# Nanobody substitutions at the interface with Replication factor A protein 3

The target is Replication factor A protein 3 from Petrosaviidae.

Target sequence: MDTSSPAAIVNGEILNKFVGRRVRTVVQVQRNEGGMVFGQSTDGHQLTIKSAMDIPVSHFMEVYGIAEHNQTIRAEVCTDFGPNFDAKAFDGLCKLANDKFKHLFL

Starting nanobody, numbered sequentially like the target rather than by an antibody scheme: ELQLVESGGGLVQAGGSLTVSCAASGFTYSSSLMHWSRQAPGKERELVATILSPGFQLYADTVKGRFTISRDNAKNTLYLQMNSLKPEDTAMYYCARLDSKNLDIIYWGQGTQVTVSG

The predicted pose of the binder on its target:
Amino acid sequence: MDTSSPAAIVNGEILNKFVGRRVRTVVQVQRNEGGMVFGQSTDGHQLTIKSAMDIPVSHFMEVYGIAEHNQTIRAEVCTDFGPNFDAKAFDGLCKLANDKFKHLFL
Amino acid sequence: ELQLVESGGGLVQAGGSLTVSCAASGFTYSSSLMHWSRQAPGKERELVATILSPGFQLYADTVKGRFTISRDNAKNTLYLQMNSLKPEDTAMYYCARLDSKNLDIIYWGQGTQVTVSG
């Protein structure tokens, strides 16, 4: 199994540019519902995470998965980051990481 | 005042390993986005690895699987463990901190030279 599969680091603003691709992002959990998590991205967008694990409300969850339409991600791995996460720094990381890809997605 | 001081660079044979360190002072370390970049002679500076508290990590494709970024918040120190070194890894390695409010502001260290022979 190849563990080098790339995942683009994204926030809510740019998620729609990666539909069908593997992404890595962070959401703050607002509601858990039957294997789905509804949460807010670090930049304030509403995201839906399918096939998610149950994570406490207000915790930040890292999501590694396939981007779908309508601000939705089909999760492959979810990790509970707890209630304290530097969302502003994560948005900075997204900008930094995607500078190398800006001309592919302008 | 913010200070970033790199150390641990040197000459190493291809296939070898080396750890470089960055001592940070003058700010609350645990809340900062930090990264390693490198610059070979005549080339543009490139991002090597970045780390986010509490440990979100990102690597350039050219070093993934060989390099490991880490931080020790108690010592205010950032590390880069470099394994399976290649001559193309020869560069000046820089520690950096990005301002999370204004990404145009980057605080750099003076750099530490890594030279891979063979």
């Amino acid at each position: 199994m190849d563990t080098s599969s790339p995942a683009a680091i994204v926030n809510g603003e740019i998620l729609n540019k990666f539909v069908g691709r593997r992404v890595r992002t962070v959401v703050q959990v607002q509601r858990n519902e039957g294997g789905m998590v509804f949460g807010q991205s670090t930049d304030g967008h509403q995201l839906t995470i399918k096939s998610a694990m149950d994570i406490p409300v207000s915790h930040f969850m890292e999501v590694y998965g396939i981007a779908e339409h309508n601000q939705t991600i089909r999760a492959e791995v979810c990790t509970d980051f707890g209630p304290n996460f530097d969302a502003k720094a994560f948005d900075g990381l997204c900008k930094l990481a995607n500078d190398k890809f800006k001309h592919l997605f302008l | 005042e913010l200070q970033l001081v790199e150390s641990g660079g040197g000459l190493v044979q291809a296939g070898g390993s080396l750890t470089v360190s960055c001592a940070a002072s003058g700010f609350t370390y645990s809340s900062s986005l930090m990264h390693w970049s490198r610059q070979a002679p005549g080339k543009e500076r490139e991002l090597v690895a970045t780390i986010l508290s509490p440990g979100f990590q990102l690597y350039a494709d050219t070093v993934k699987g060989r390099f490991t970024i880490s931080r020790d918040n108690a010592k205010n120190t950032l590390y880069l463990q470099m394994n399976s070194l290649k001559p193309e890894d020869t560069a000046m390695y820089y520690c950096a901190r990005l301002d999370s409010k204004n990404l145009d502001i980057i605080y750099w260290g003076q750099g530490t030279q890594v030279t891979v022979s063979g």

All structures and binding outcomes below are computed predictions, not measurements.

## CDR2 and its neighbouring loops

Step 1, G55V+L58V+S100A, likely ties on binding with the starting design, which remains the baseline. In CDR2, V55 reaches target F81, where glycine has no stable partner, while the shorter V58 keeps target I9 and L93 but loses A97. In CDR3, A100 only grazes target K88. The binder shifts, adding contacts with target F85 and L106, so gains and losses may cancel.

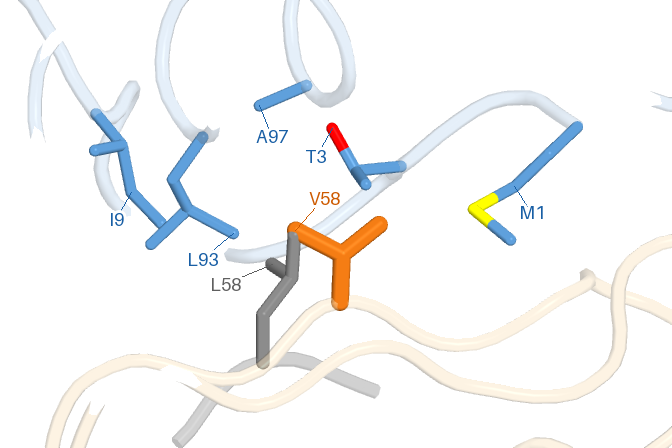
Binder L58V near target I9, L93 and A97, with the old side chain gray, the new one orange and the target blue. Only one of the repeated predictions is pictured each time, with dashes for its possible hydrogen bonds; some don't hold up in repeat predictions, and the text doesn't count them.

Under L52Y+S53N+L98D, step 2, predicted binding is worse, and the variant cannot be placed reliably on the target. In the baseline, binder L52 lies against target F85, A89 and F90, binder S53 skims F85, and binder L98 meets target L96. A bulky tyrosine or a charged aspartate plausibly suits these nonpolar sites poorly, but their effects are not separated.

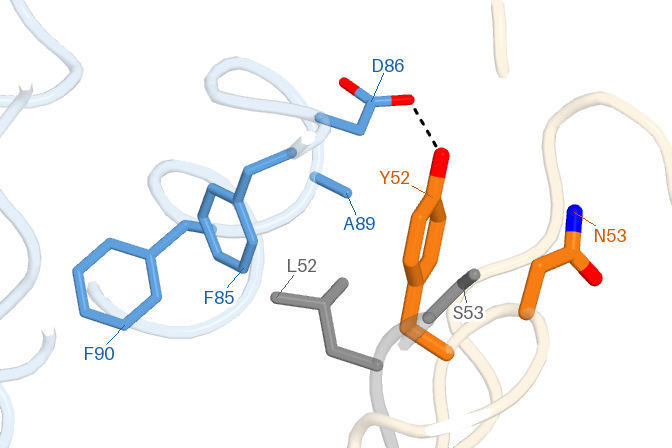
Binder L52Y+S53N beside target F85, D86, A89 and F90.

Following S53T+L58V+L103I in step 3, the modelled complex shows essentially unchanged binding, and the baseline stays. Binder I103 extends the CDR3 contact from target G92 to K95 and F101. CDR2 gives up ground, perhaps offsetting this: V58 retains only target I9, F56 leaves target L93, and T53 has no lasting partner.

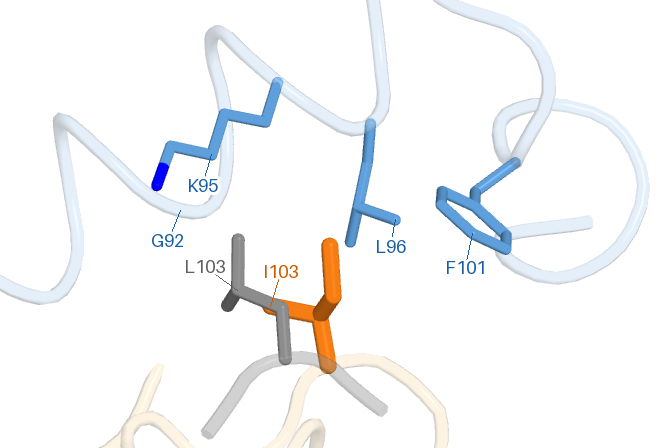
Binder L103I with target G92, K95, L96 and F101.

With F56R+S100T, step 4, interaction with the target is expected to be disfavoured. The baseline's F56 ring sits among target I9, R24, E62, F81, F90 and L93, whereas binder S100 only brushes target K88 and A89. The variant yields no dependable complex. Placing a charge in a largely hydrophobic pocket, near target R24, is the likelier cause, though it is not isolated.

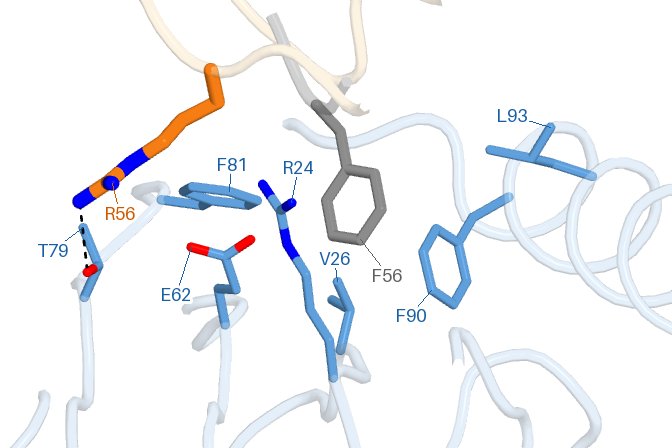
Binder F56R among target R24, V26, E62, F81, F90 and L93.

Against the baseline, step 5, F56R+L58K+L103M, likely loses on binding, and its placement is again uncertain. Besides removing the ring at binder position 56, it puts lysine where leucine covers target I9, L93 and A97, and methionine where leucine meets target G92. Positive charges probably match this nonpolar surface badly; the methionine's effect is unknown.

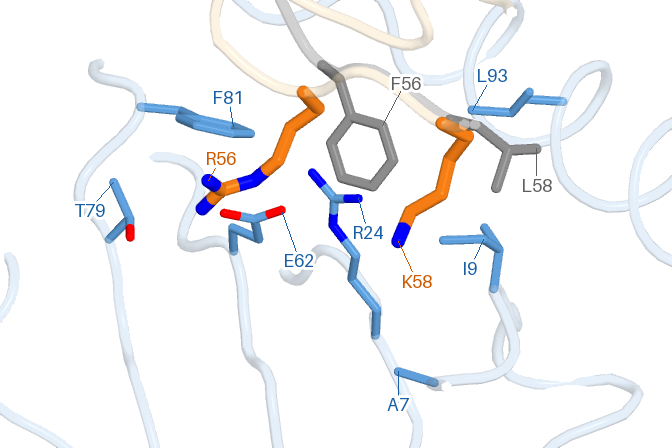
Binder F56R+L58K, overlaid on the earlier design's pose, near target I9, R24, E62, F81 and L93.

## The target helix from A89 to L96

Under S30N+L33I+L98I, step 6, computed binding is about the same, and nothing is carried forward. In CDR1, N30 just reaches target D86, and position 33 trades target L93 for A89. Binder I98 keeps the leucine's contact with target L96. Additional contacts, including binder L47 with target F105, bring no evident benefit.

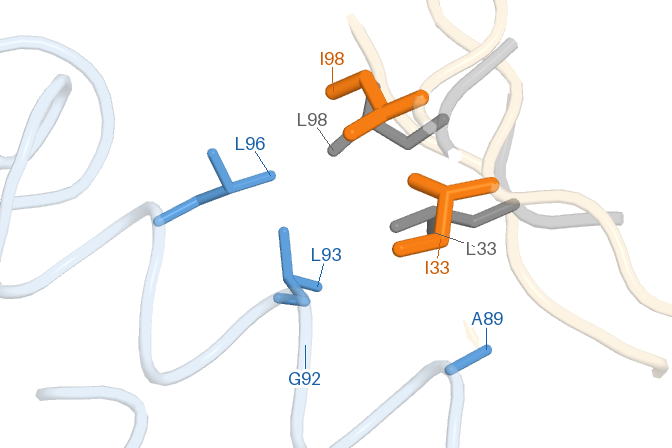
Binder L33I+L98I against target A89, G92, L93 and L96.

Following L98I alone in step 7, the complex shows greatly improved predicted binding, and this variant becomes the baseline. The CDR3 isoleucine holds target L96 and adds F105. As the binder shifts, its L33 meets target L96, its L47 meets target L106, and its H35 hydrogen-bonds to the target F105 backbone. Binder L52 loses target F85, and the binder Q57 backbone loses its bond to target R24.

Branching closer to the backbone may fit this hydrophobic patch better. The same substitution is part of the tie in step 6, however, so its benefit appears to depend on context.

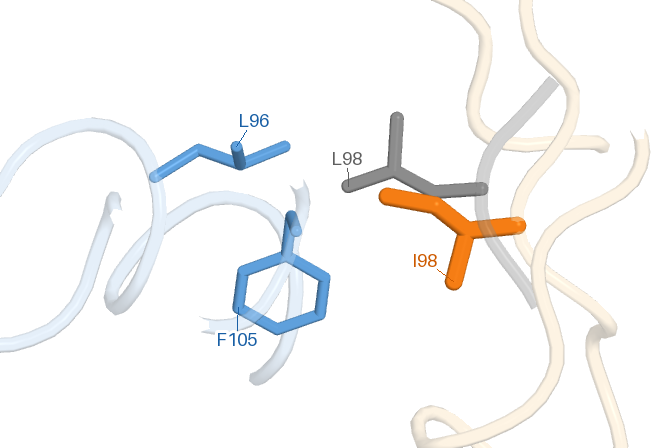
Binder L98I beside target L96 and F105.

With L33I+L52V+Q57T, step 8, interaction is predicted to be favoured, and all three substitutions join the baseline. Binder I33 exchanges target L96 for A89 while keeping G92 and L93. The smaller binder V52 adds target F85 and D86 to A89, F90 and L93, and the binder T57 backbone restores the bond to target R24.

The binder moves again, losing its H35 bond but forming hydrogen bonds from S31 to the target A89 backbone and between the backbones of binder S53 and target D86. Compact branched side chains may let the loops settle closer, although no single substitution can be credited.

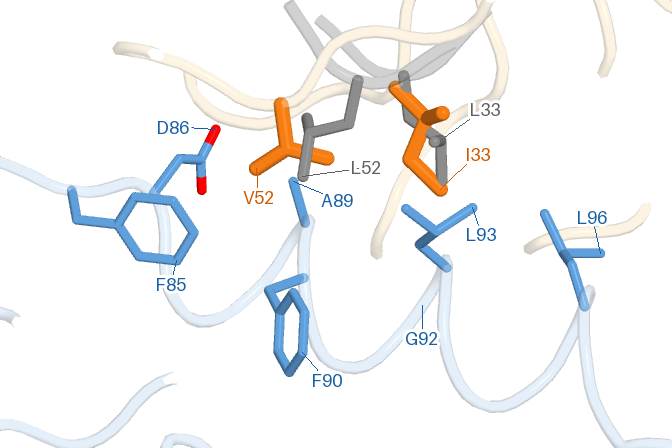
Binder L52V+L33I with target F85, D86, A89, F90, G92 and L93.

## The CDR2 turn and its flanks

Step 9, G55V, likely loses heavily on binding against this baseline. Valine rests on target F81 and F85, where glycine only grazes F81. Yet binder S31 loses its hydrogen bonds to target D86 and A89, and binder V52 loses target F85. The present arrangement may need glycine's small size or flexibility, a need not apparent in the different background of step 1.

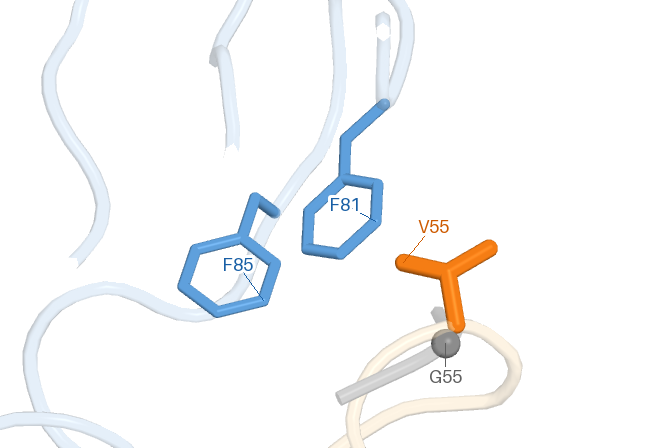
Binder G55V next to target F81 and F85.

Under S53H+L58M, step 10, modelled binding is much worse. Binder M58 contacts target I9 just as leucine does. Binder H53 leans on target F81 and F85 in place of serine's backbone hydrogen bond with target D86, which suggests that the added ring contact is a poor exchange for that bond.

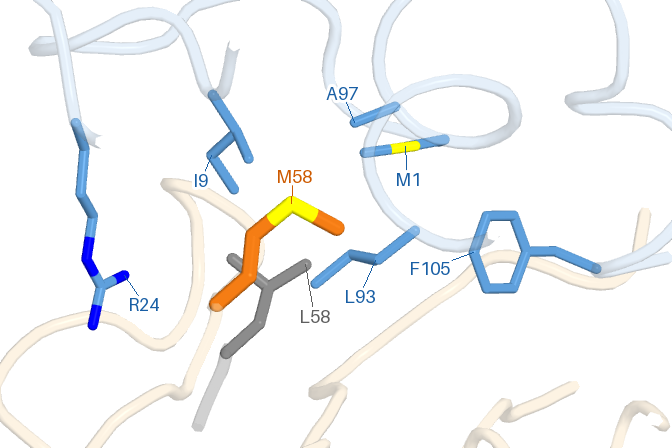
Binder L58M near target I9, R24, L93 and A97.

Following S32W+I33D in step 11, the complex shows severely impaired predicted binding, with no trustworthy arrangement. In the baseline, binder S32 sits at the edge of target D86 and A89, and binder I33 covers target A89, G92 and L93. Burying aspartate against that nonpolar helix face would be costly, and tryptophan may crowd CDR1.

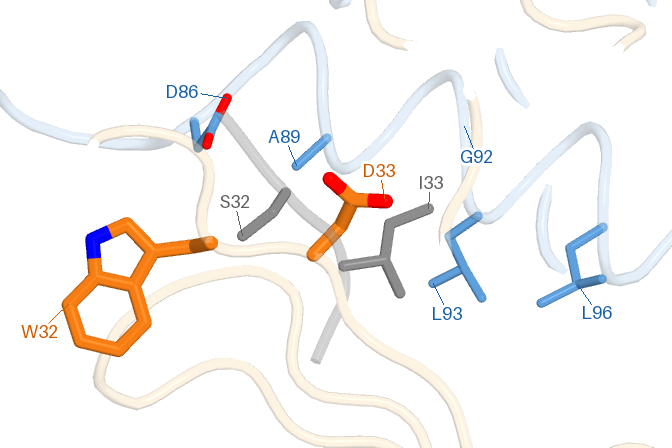
Binder I33D+S32W with target D86, A89, G92, L93 and L96.

With L58V+S100A, step 12, interaction is expected to be favoured, and the pair is carried forward. Binder V58 lightly touches target I9, R24 and L93, where leucine presses on I9. Binder A100 keeps serine's contacts with target K88 and A89. The contacts do not clearly explain the gain. Both substitutions also occur in the tie of step 1, there with G55V and on the starting design.

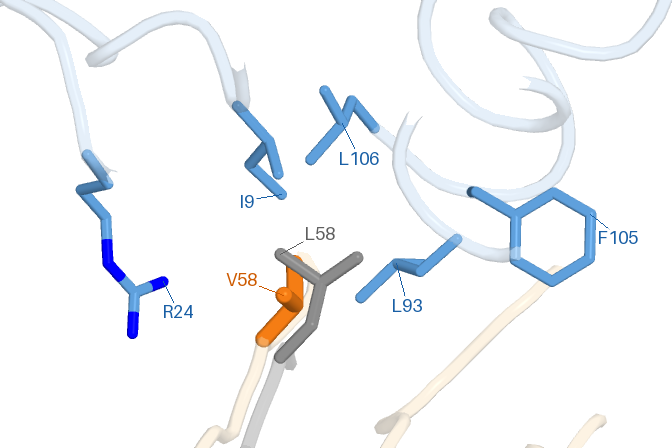
Binder L58V near target I9, R24, L93, F105 and L106.

## The rim of the interface

Against the updated baseline, step 13, Y29F+V58D+A100T, likely loses on binding by a wide margin, and no reliable complex emerges. Binder Y29 has no persistent target contact to lose. Aspartate brings charge to a position near target I9 and L93, and threonine adds bulk beside target K88 and A89. Any of the three could contribute.

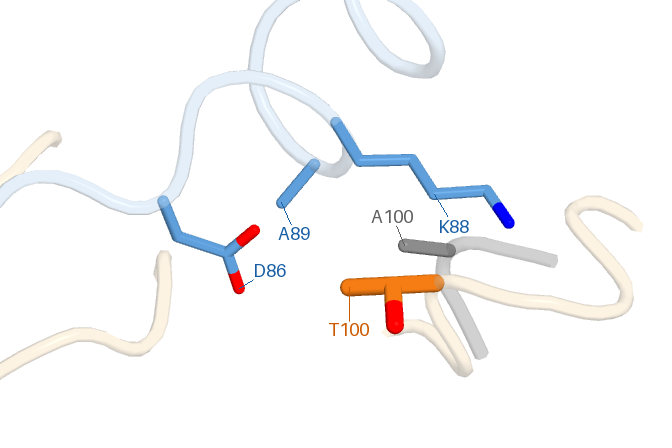
Binder A100T beside target D86, K88 and A89.

Under I33Y+L103W, step 14, predicted binding is far worse. Binder Y33 meets target L96 instead of A89, G92 and L93, while binder W103 keeps target G92 and L96 but loses K95. Binder A100 comes away from the helix, and binder S31 loses its bond to target D86. The large rings may prop the surfaces apart.

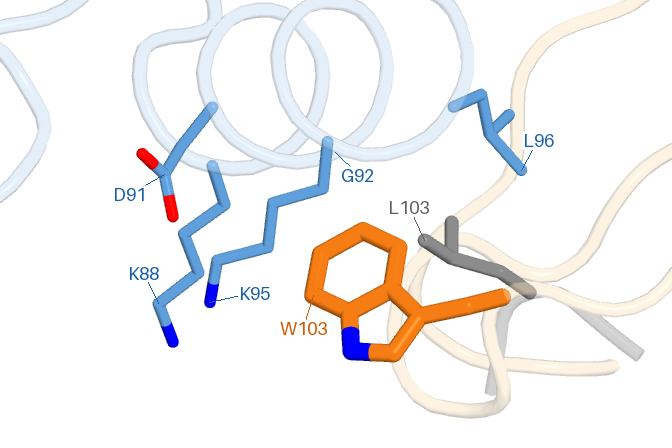
Binder L103W along target K88, D91, G92, K95 and L96.

Following S53W+V58L in step 15, the modelled complex shows sharply impaired binding. The restored binder L58 now lies on target L96 and A97, away from I9. Binder W53 contacts target F85 but lacks the backbone bond to target D86. As in step 10, a ring at this position seems to disrupt the backbone pairing.

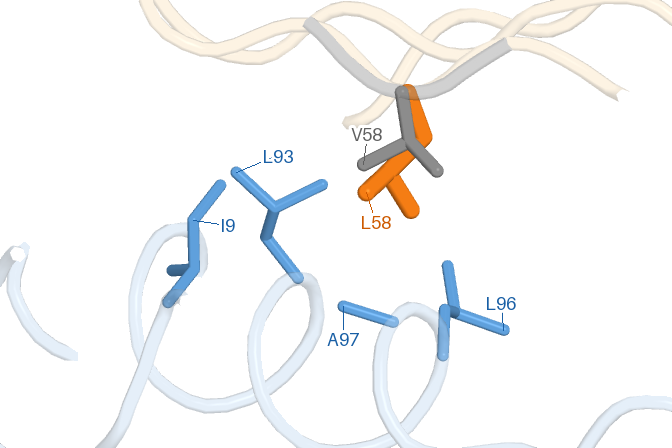
Binder V58L, with the old binder overlaid on the new pose, near target I9, L93, L96 and A97.

With S53E+G55R+A100Y, step 16, interaction is computed to be disfavoured. Binder R55 hydrogen-bonds to the backbone of target F81 and N84, and binder Y100 retains target K88 and A89. However, binder E53 trades the bond to target D86 for contact with F85, and binder F56 loses target E62. The new bonds may compensate only in part.

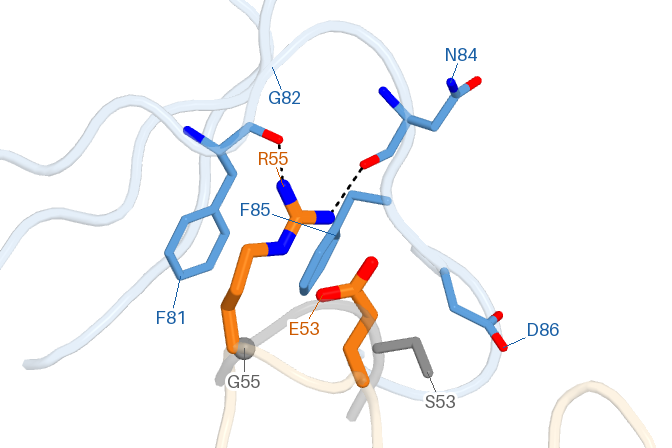
Binder G55R+S53E with target F81, G82, N84, F85 and D86.

Step 17, S32R+P54N, likely loses substantially to the baseline on binding. Binder R32 forms a salt bridge with target D86, replacing a backbone hydrogen bond, but D86 loses its bond to binder S31 and its backbone-to-backbone pairing with binder S53, which bonds to it differently. Binder N54 gives up proline's contact with target F85. The salt bridge apparently cannot make up for a disturbed network and a less rigid turn.

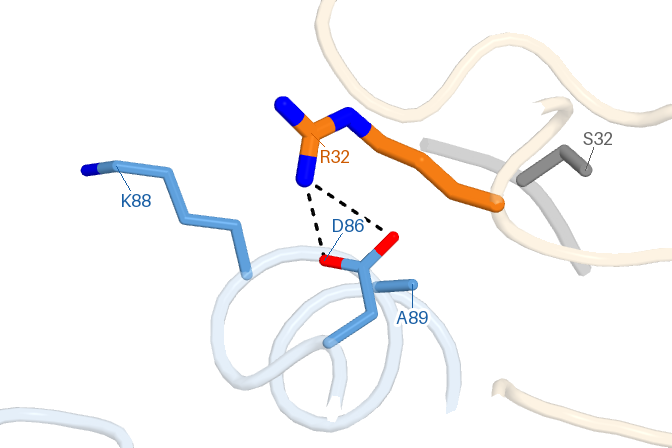
Binder S32R beside target D86, K88 and A89.

Under Y29F alone, step 18, expected binding is much worse. Neither ring contacts the target consistently, yet removing the hydroxyl costs binder S31 its hydrogen bond to target D86. Tyrosine may help shape CDR1 from within, an effect that could also contribute in step 13.

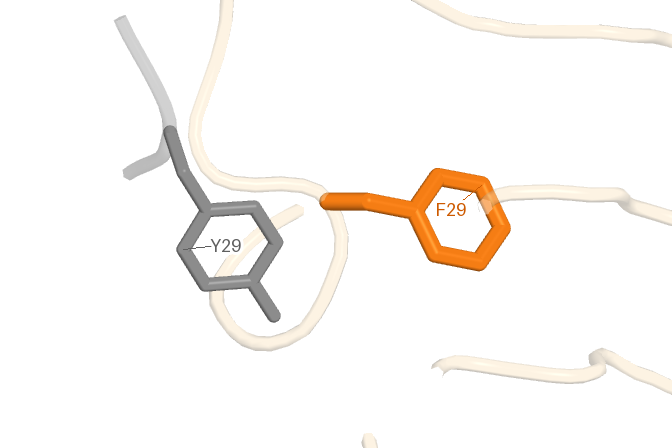
Binder Y29F, with the old binder overlaid on the new pose and no target residue close enough to draw.

## The interface as a whole

The best design is the baseline from step 12, L33I+L52V+Q57T+L58V+L98I+S100A. It is predicted to bind far better than the starting nanobody, and its interface is modelled with confidence.

Final sequence: ELQLVESGGGLVQAGGSLTVSCAASGFTYSSSIMHWSRQAPGKERELVATIVSPGFTVYADTVKGRFTISRDNAKNTLYLQMNSLKPEDTAMYYCARIDAKNLDIIYWGQGTQVTVSG

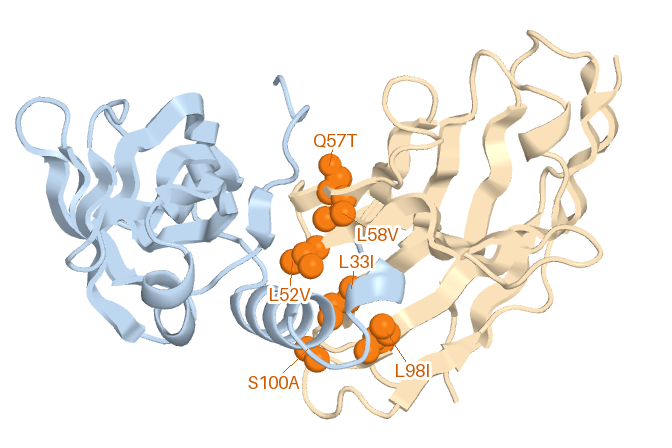
The final complex, with the target pale blue, the binder pale orange and side chains that differ from the start as orange spheres.

The predictions favour a hydrophobic centre, with binder F56 in the pocket around target I9, F81 and F90. Around it they favour compact aliphatic binder residues: I33 and V52 against target A89 and L93, and I98 against target L96 and F105. Only the isoleucine at 98 shows its benefit in isolation. Small V58 and A100, together with L103, suit the binder's edges.

They also favour a polar anchor at target D86, held by the binder's S31 and the backbones of its S32 and S53, with Y29 and G55 apparently supporting the geometry. The binder T57 backbone adds a bond to target R24.

Variants with charge at binder positions 33, 56, 58 or 98, or with rings at 32, 33, 52, 53 or 103, are predicted to bind worse, although each carries several substitutions. Above all, the predictions favour preserving the hydrogen bonds to target D86 over adding contacts at their expense.